# Fitting a nanobody to flagellar protein FliT

The surface covered here, on the flagellar protein FliT from Alphaproteobacteria, combines helical faces, neighbouring loops and a short strand near the end of the chain. The binder is a nanobody (VHH) of 121 residues. Every structure and every binding outcome below comes from computation, not from experiment.

Target sequence: METILHYIQELQRMADDLAGGVSDVTRYEEECESFFARLEEIVGDNFPAQASFLEARLTGARANMAYLLRQQGDMERHQSLVKRGLDGIYQSLKNPPLQVEADDGEGDYTY

Starting nanobody: QVQLVESGGRLVQTGGSLRLSCAASGDTFGIDFMGWFRQAPGKEREFVAAIYVDDGNTYYADSVAGRFTISRDNAKNTVALQMNSLKPEDTAIYYCAADLLIPDGGYKYYWGQGTQVTVSS

Computed backbone of the complex, before any changes:
Amino acid sequence: METILHYIQELQRMADDLAGGVSDVTRYEEECESFFARLEEIVGDNFPAQASFLEARLTGARANMAYLLRQQGDMERHQSLVKRGLDGIYQSLKNPPLQVEADDGEGDYTY
Amino acid sequence: QVQLVESGGRLVQTGGSLRLSCAASGDTFGIDFMGWFRQAPGKEREFVAAIYVDDGNTYYADSVAGRFTISRDNAKNTVALQMNSLKPEDTAIYYCAADLLIPDGGYKYYWGQGTQVTVSS
């Protein structure tokens, strides 16, 4: 959990930096890719029951970070979307379901 | 409780198009995103597309980007998946899914029963 929080916080800091403008985008490209790849691995290895939803949120965060990395317009919107997506991942892992929730009687898909 | 009902799955030819629909009912307040997942025979369920409720932003798996479009009708709590340029590898059971933010910051996850999409070569 602490390692996941560290990666989330670093990615959020990089989104803030990128939104404010940076001189070395290439370094951010490498660090963002490394942190997203590692976070995806940790989520898949440790939370397999939630992996599908968490991968969806990671895909969204990665896409919005790519907009920031292009240093093009609409930086504030994409900054916010990266940070919200990563917050959602952290909240989902911090507060895992205490009991099973089923939809349409199909059985349990959640933890 | 939230209930999700998918519709629109059928057999289509390679290169064809298909539109899936999902209606959410019940206590839908608090839904954070709605989306589509799919499961092909012998494979794990994988993410396809999602739309965030608050801002309408959409996200796609790399395998479908540029071919599929997700949209939402907020007034009806309905999401649709427009699938174009279908390929045999798109053959799967497609599940509508939603998550709800609970007061303590976690999520509850809901799944529909699934709708079969078959793309013939």

Numbering runs sequentially along each chain rather than by an antibody scheme. All substitutions are in the nanobody, and FliT residues are marked as the target's. Each variant is built on and compared with the incumbent, the best design so far. The first incumbent is the starting nanobody, which has no reliably modelled position on FliT.

## 1. Asp32Gly and Asp54Val

Problem: Asp32 in CDR1 and Asp54 in CDR2 have no dependable contacts yet. What do Asp32Gly and Asp54Val do by removing their negative charges?

Solution: Predicted affinity decreases, and the starting design stays. The variant has no settled placement either, so contacts cannot explain the drop.

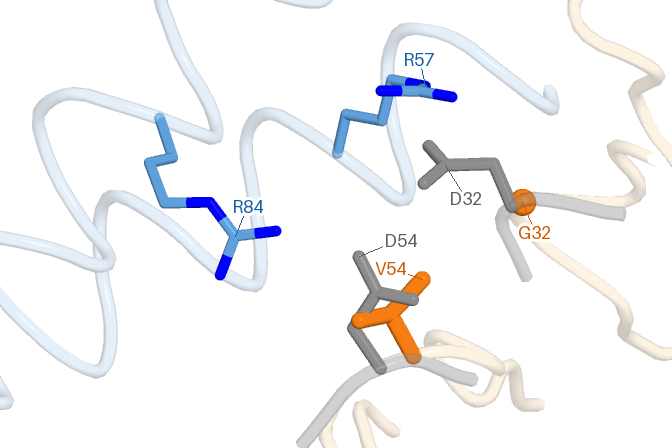
Asp32Gly and Asp54Val near target Arg57 and Arg84, with old side chains gray, new ones orange and target residues blue. These views use one predicted model apiece and draw its polar contacts as dashes; the text follows the consensus of the predictions, so the two can differ.

## 2. Asp54Arg and Tyr107Phe

Problem: Asp54Arg reverses a CDR2 charge, and Tyr107Phe removes a CDR3 hydroxyl. Neither old residue has a known partner. How does the pair fare?

Solution: It is expected to reduce affinity and is dropped. Docking remains uncertain, leaving no structural explanation.

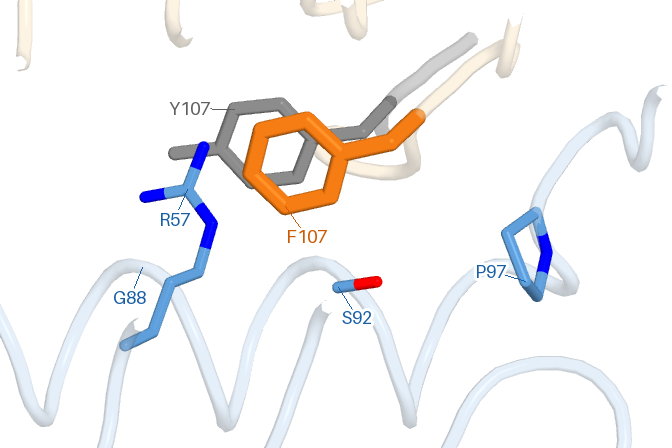
Tyr107Phe with target Arg57, Gly88, Ser92 and Pro97.

## 3. Asp55Gln and Asn57Lys

Problem: Asp55Gln and Asn57Lys alter CDR2 residues whose contacts are still undefined. What comes of a more positive loop?

Solution: Predicted affinity decreases again, with no trustworthy placement to show why. The starting design remains the incumbent.

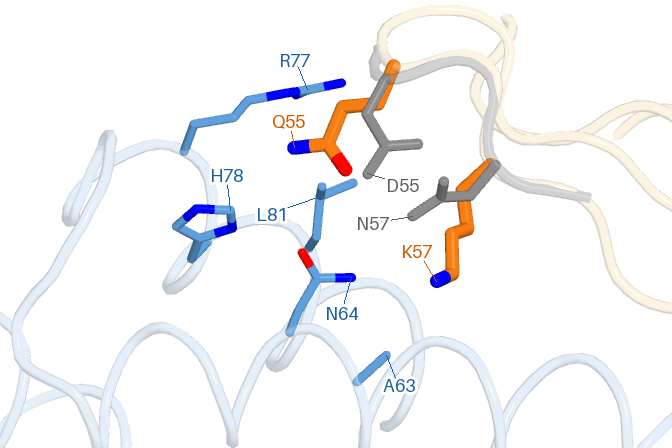
Asp55Gln and Asn57Lys near target Asn64, Arg77 and Leu81, with the old binder laid onto the new pose.

## 4. Phe33Leu and Tyr107Asn

Problem: Phe33Leu in CDR1 and Tyr107Asn in CDR3 replace aromatic rings that have no established contacts. What do smaller side chains bring?

Solution: Predicted affinity increases greatly, and this variant becomes the incumbent. The nanobody now has a defined position. Leu33 rests against target Arg57, while Asn107 meets target Ser92 and hydrogen bonds to its backbone. Less bulk may let the loops settle, though neither substitution can be credited alone.

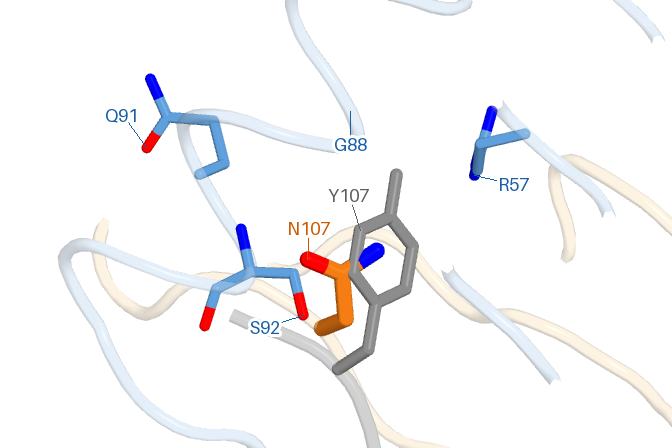
Tyr107Asn with target Arg57, Gly88, Gln91 and Ser92.

## 5. Asp32Thr and Tyr52Ser

Problem: Asp32 now forms salt bridges with target Arg57 and Arg84. In CDR2, Tyr52 hydrogen bonds to target Arg57 and lies against target Leu81 and Arg84. Can Asp32Thr and Tyr52Ser fill these roles?

Solution: The pair is expected to reduce affinity sharply and is discarded. The defined placement disappears. Removing both a countercharge and a broad ring probably leaves the target's arginines poorly matched.

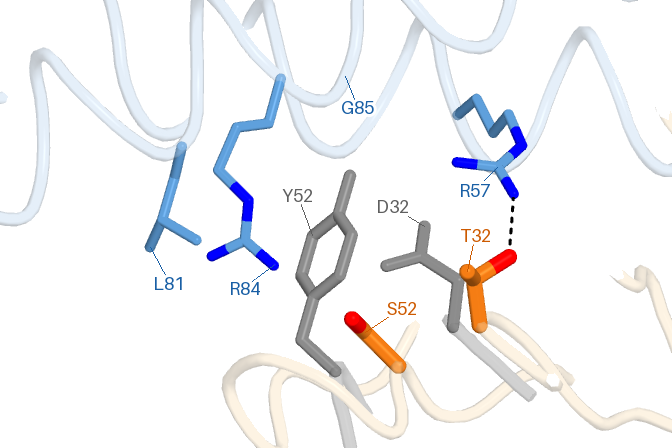
Asp32Thr and Tyr52Ser with target Arg57, Leu81 and Arg84.

## 6. Tyr59Met and Gly106Tyr

Problem: Tyr59 in CDR2 covers target Ala56, Thr59 and Gly60, hydrogen bonding to the Ala56 backbone. Gly106 in CDR3 only grazes target Gln91 and Asn95. What follows from Tyr59Met and Gly106Tyr?

Solution: Predicted affinity increases, and both substitutions are carried forward. Met59 keeps contact with target Thr59 and Gly60 but gives up the hydrogen bond, and Tyr106 finds no steady partner. Flexible methionine may suit this helix face of small residues, but the contacts do not account for the gain.

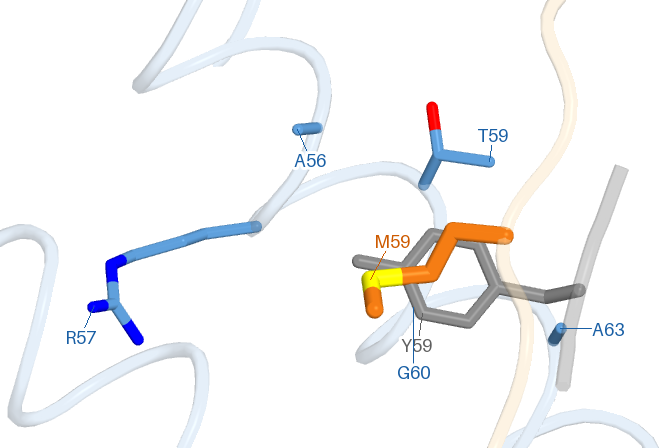
Tyr59Met with target Ala56, Thr59 and Gly60.

## 7. Asp32Val and Ala98Phe

Problem: Asp32 pairs with target Arg57 and Arg84, and Ala98 in CDR3 brushes target Phe53. How do the more hydrophobic Asp32Val and Ala98Phe compare?

Solution: A large decrease in predicted affinity leaves the incumbent in place. Val32 hardly reaches the arginines, and Phe98 still only skims target Phe53. The nanobody's Asn57 also loses its hydrogen bond to target Asn64. The missing salt bridges are a likely cause, with little gained from the new ring.

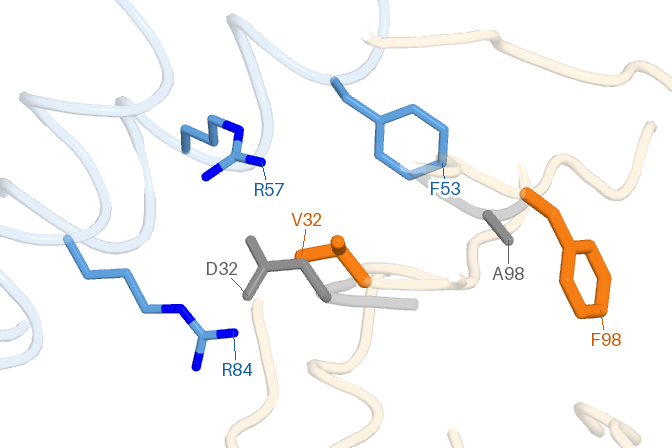
Asp32Val and Ala98Phe with target Phe53, Arg57 and Arg84.

## 8. Asn57Thr and Asn107Ser

Problem: Asn57 hydrogen bonds to target Asn64 and touches target Leu81. Asn107 now sits against target Pro97 and pairs, backbone to backbone, with target Leu98. What happens with Asn57Thr and Asn107Ser?

Solution: They are expected to reduce affinity and are not kept. Thr57 still touches target Leu81 but bonds to target Arg77 in place of Asn64. Ser107 retains the backbone pairing and loses target Pro97. The shorter side chains may simply fill these sites less well.

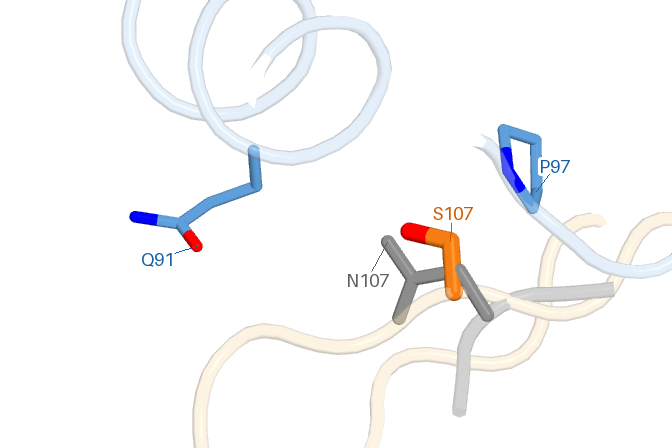
Asn107Ser with target Gln91 and Pro97.

## 9. Met59Tyr and Asn107Met

Problem: Met59 lies on target Thr59 and Gly60, and Asn107 engages target Pro97 and Leu98. What is the effect of Met59Tyr with Asn107Met?

Solution: Predicted affinity decreases steeply, so the incumbent holds. The nanobody shifts, Tyr59 regains its bond to the target Ala56 backbone, and Met107 moves onto target Gln91 and Ser92. Position 107 no longer pairs with target Leu98, and Tyr109 loses its backbone bonds to target Leu98 and Val100. Unzipping CDR3 from the target strand probably outweighs the new contacts.

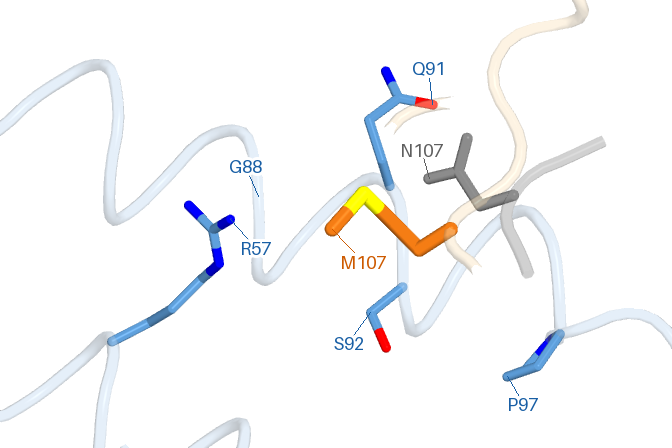
Asn107Met with target Gln91, Ser92 and Pro97.

## 10. Asp32Asn and Tyr110Phe

Problem: Asp32 bridges target Arg57 and Arg84, while Tyr110 in CDR3 leans on target Val100. Asp32Asn and Tyr110Phe nearly preserve both shapes. Does the altered chemistry matter?

Solution: The variant is expected to reduce affinity greatly and is set aside. Asn32 keeps only a hydrogen bond to target Arg57, and Phe110 has no lasting contact. Asp55 also switches its salt bridge from target Arg77 to Arg84. As with threonine and valine, the lack of charge at position 32 is a plausible cause.

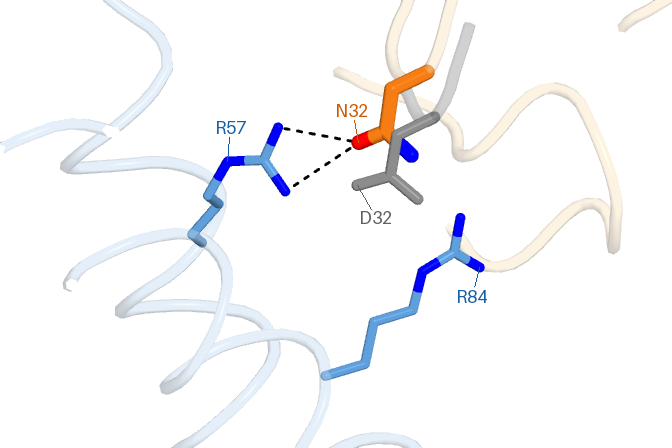
Asp32Asn with target Arg57 and Arg84.

## 11. Asn57Asp and Asp99Trp

Problem: Asn57 contacts target Asn64 and Leu81. Asp99 in CDR3 touches target Phe53 and forms a salt bridge with target Arg57. Where do Asn57Asp and Asp99Trp lead?

Solution: Predicted affinity decreases, and the incumbent stays. Asp57 preserves the old contacts. Trp99 lies against target Phe53 and Arg57 without the salt bridge, and framework Trp111 loses its hydrogen bonds to target Gln99, Val100 and Ala102. The bulky, uncharged ring may both forfeit an ion pair and disturb the strand pairing.

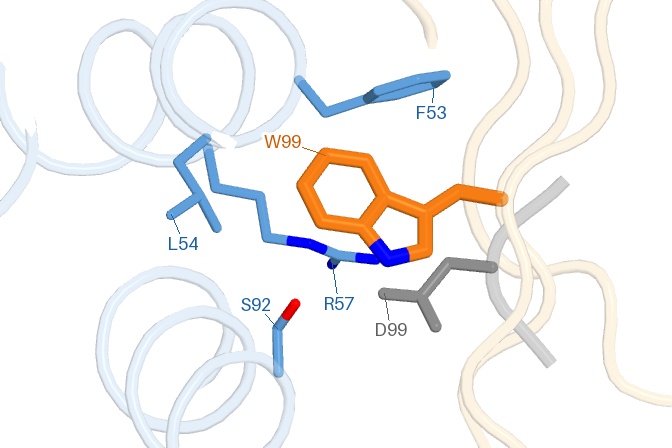
Asp99Trp with target Phe53 and Arg57.

## 12. Met59Tyr and Asn107Tyr

Problem: Met59 touches target Thr59 and Gly60, and Asn107 meets target Pro97 and the Leu98 backbone. How do Met59Tyr and Asn107Tyr, which restore the starting tyrosines, perform?

Solution: Predicted affinity decreases by a wide margin, and the variant is dropped. Tyr59 adds contact with target Ala56. Tyr107 hydrogen bonds to target Arg57 and spreads over target Gly88, Gln91 and Ser92, but leaves Pro97 and the Leu98 backbone. Weaker strand pairing may again be the cost, although Tyr59 is also common to this variant and variant 9.

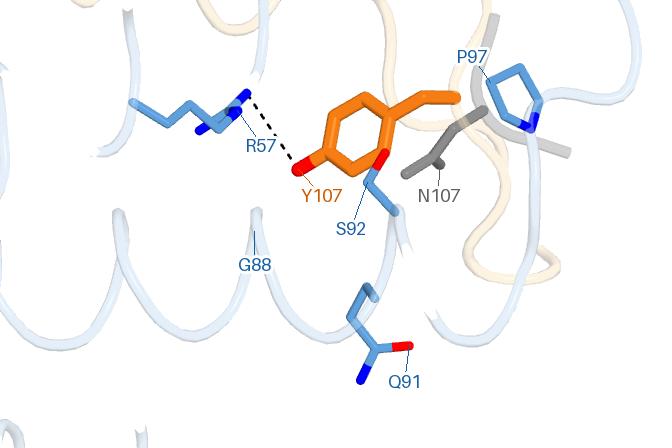
Asn107Tyr with target Arg57, Gly88, Gln91, Ser92 and Pro97.

## 13. Asn107Tyr and Tyr109Phe

Problem: Asn107 holds target Pro97 and Leu98. Tyr109 in CDR3 touches target Phe53, Pro97 and Gln99, and its backbone pairs with target Leu98 and Val100. What does Asn107Tyr do alongside Tyr109Phe?

Solution: This combination is expected to enhance affinity and becomes the incumbent. Tyr107 hydrogen bonds to target Arg57 and reaches target Gly88 and Gln91, this time keeping Pro97 and the Leu98 backbone bond. Phe109 settles against target Ala51, Ser52 and Phe53 with its backbone pairing intact.

The likely advantage is that CDR3 now grips helix and strand together. Tyr107 seems to depend on its context, since this design differs from variant 12 only in having Met59 and Phe109.

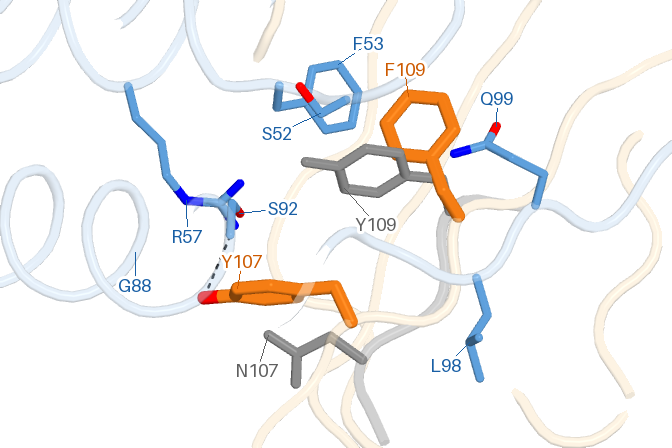
Asn107Tyr and Tyr109Phe with target Ser52, Phe53, Arg57, Gly88 and Leu98.

## 14. Asp99Val and Tyr110Val

Problem: Asp99 contacts target Phe53 and pairs with target Arg57, while Tyr110 rests on target Val100. Will Asp99Val and Tyr110Val suit these partners?

Solution: Predicted affinity decreases heavily, and the incumbent is retained. The nanobody can no longer be placed reliably. Valine, like tryptophan, cannot balance the charge of target Arg57, although losing the ring at position 110 may contribute too.

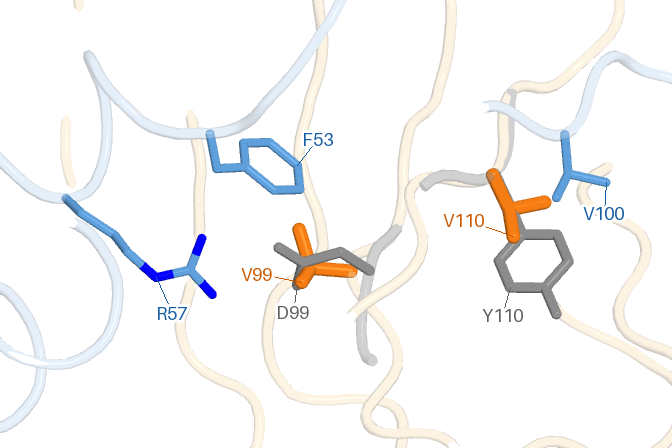
Asp99Val and Tyr110Val with target Phe53, Arg57 and Val100, the variant laid onto the earlier design's pose.

## 15. Gly35Ala and Tyr52Phe

Problem: Gly35 in CDR1 makes slight contact with target Phe53, and Tyr52 lies against target Leu81 and Arg84. Gly35Ala adds a methyl group and Tyr52Phe removes a hydroxyl. What is the result?

Solution: The pair is expected to reduce affinity severely and is rejected. No dependable placement survives. The methyl may crowd target Phe53, or the hydroxyl may matter near the target's arginines, but the contacts cannot decide between these ideas.

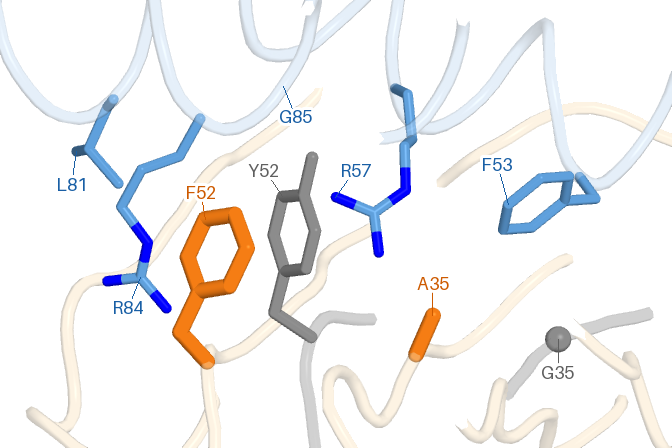
Gly35Ala and Tyr52Phe with target Phe53, Arg57, Leu81 and Arg84.

## 16. Phe109Leu and Tyr110Phe

Problem: Phe109 covers target Ala51, Ser52 and Phe53 while pairing with the strand, and Tyr110 touches target Val100. How do Phe109Leu and Tyr110Phe affect this edge?

Solution: Predicted affinity is essentially unchanged, so the incumbent stays. Leu109 touches target Phe53 and Gln99 and keeps the backbone bonds, and Phe110 still meets target Val100. Framework Phe37 picks up target Ala51 and Ser52. These sites appear to accept other sizeable hydrophobic residues, which also points toward Asp32Asn as the main liability in variant 10.

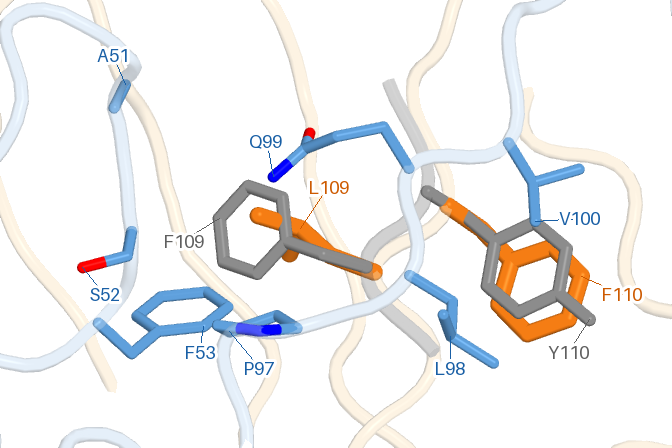
Phe109Leu and Tyr110Phe with target Phe53, Leu98, Gln99 and Val100.

## 17. Gly105Asn and Tyr107Asp

Problem: The backbone of Gly105 in CDR3 hydrogen bonds to target Asn95, and Tyr107 spans from target Arg57 to Leu98. What do Gly105Asn and Tyr107Asp offer?

Solution: They bring a large decrease in predicted affinity and are not adopted. Asn105 keeps the backbone bond, but Asp107 only hydrogen bonds to target Ser92 and forms no salt bridge with target Arg57. Losing the ring's broad contact along with the Leu98 pairing is the probable reason.

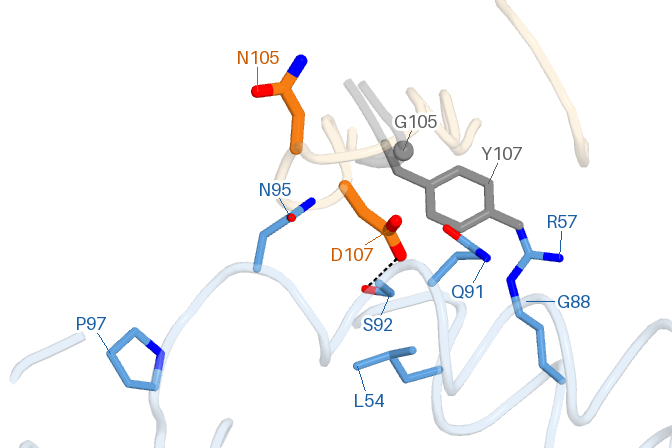
Gly105Asn and Tyr107Asp with target Arg57, Ser92, Asn95 and Pro97.

## The resulting design

Variant 13 is the best overall, with a confidently modelled interface and far higher predicted affinity than the start. It carries Phe33Leu, Tyr59Met, Gly106Tyr and Tyr109Phe, while position 107 has returned to tyrosine.

Final nanobody: QVQLVESGGRLVQTGGSLRLSCAASGDTFGIDLMGWFRQAPGKEREFVAAIYVDDGNTMYADSVAGRFTISRDNAKNTVALQMNSLKPEDTAIYYCAADLLIPDGYYKFYWGQGTQVTVSS

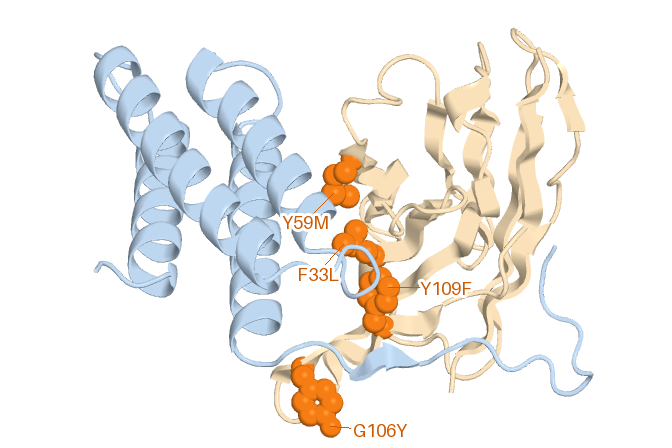
The final complex, with FliT pale blue, the nanobody pale orange and side chains that differ from the start as orange spheres.

## What FliT wants from a binder

The predictions favor acidic side chains opposite the target's arginines: Asp32 with target Arg57 and Arg84, Asp99 with target Arg57, Asp54 with target Arg84, and Asp55 with target Arg77. Nearby, Tyr52 and Asn57 cover target Leu81, with Asn57 also bonding to target Asn64.

They also favor close nonpolar packing, with Leu33, framework Phe37 and a phenylalanine or leucine at 109 around target Phe53, and Met59 on target Ala56 and Gly60. Along the strand, the backbones of nanobody residues 107, 109 and 111 pair with target Leu98 and Val100. An aromatic ring at 110 covers target Val100, and tyrosine at 107 is favored when it reaches target Arg57 without giving up the strand.

Substitutions always came in pairs, so individual preferences remain inferences. With that caveat, the predictions argue against removing the interface aspartates, replacing Tyr52 or Asn57, enlarging Gly35, restoring Tyr59, or accepting new side-chain contacts at the expense of backbone pairing.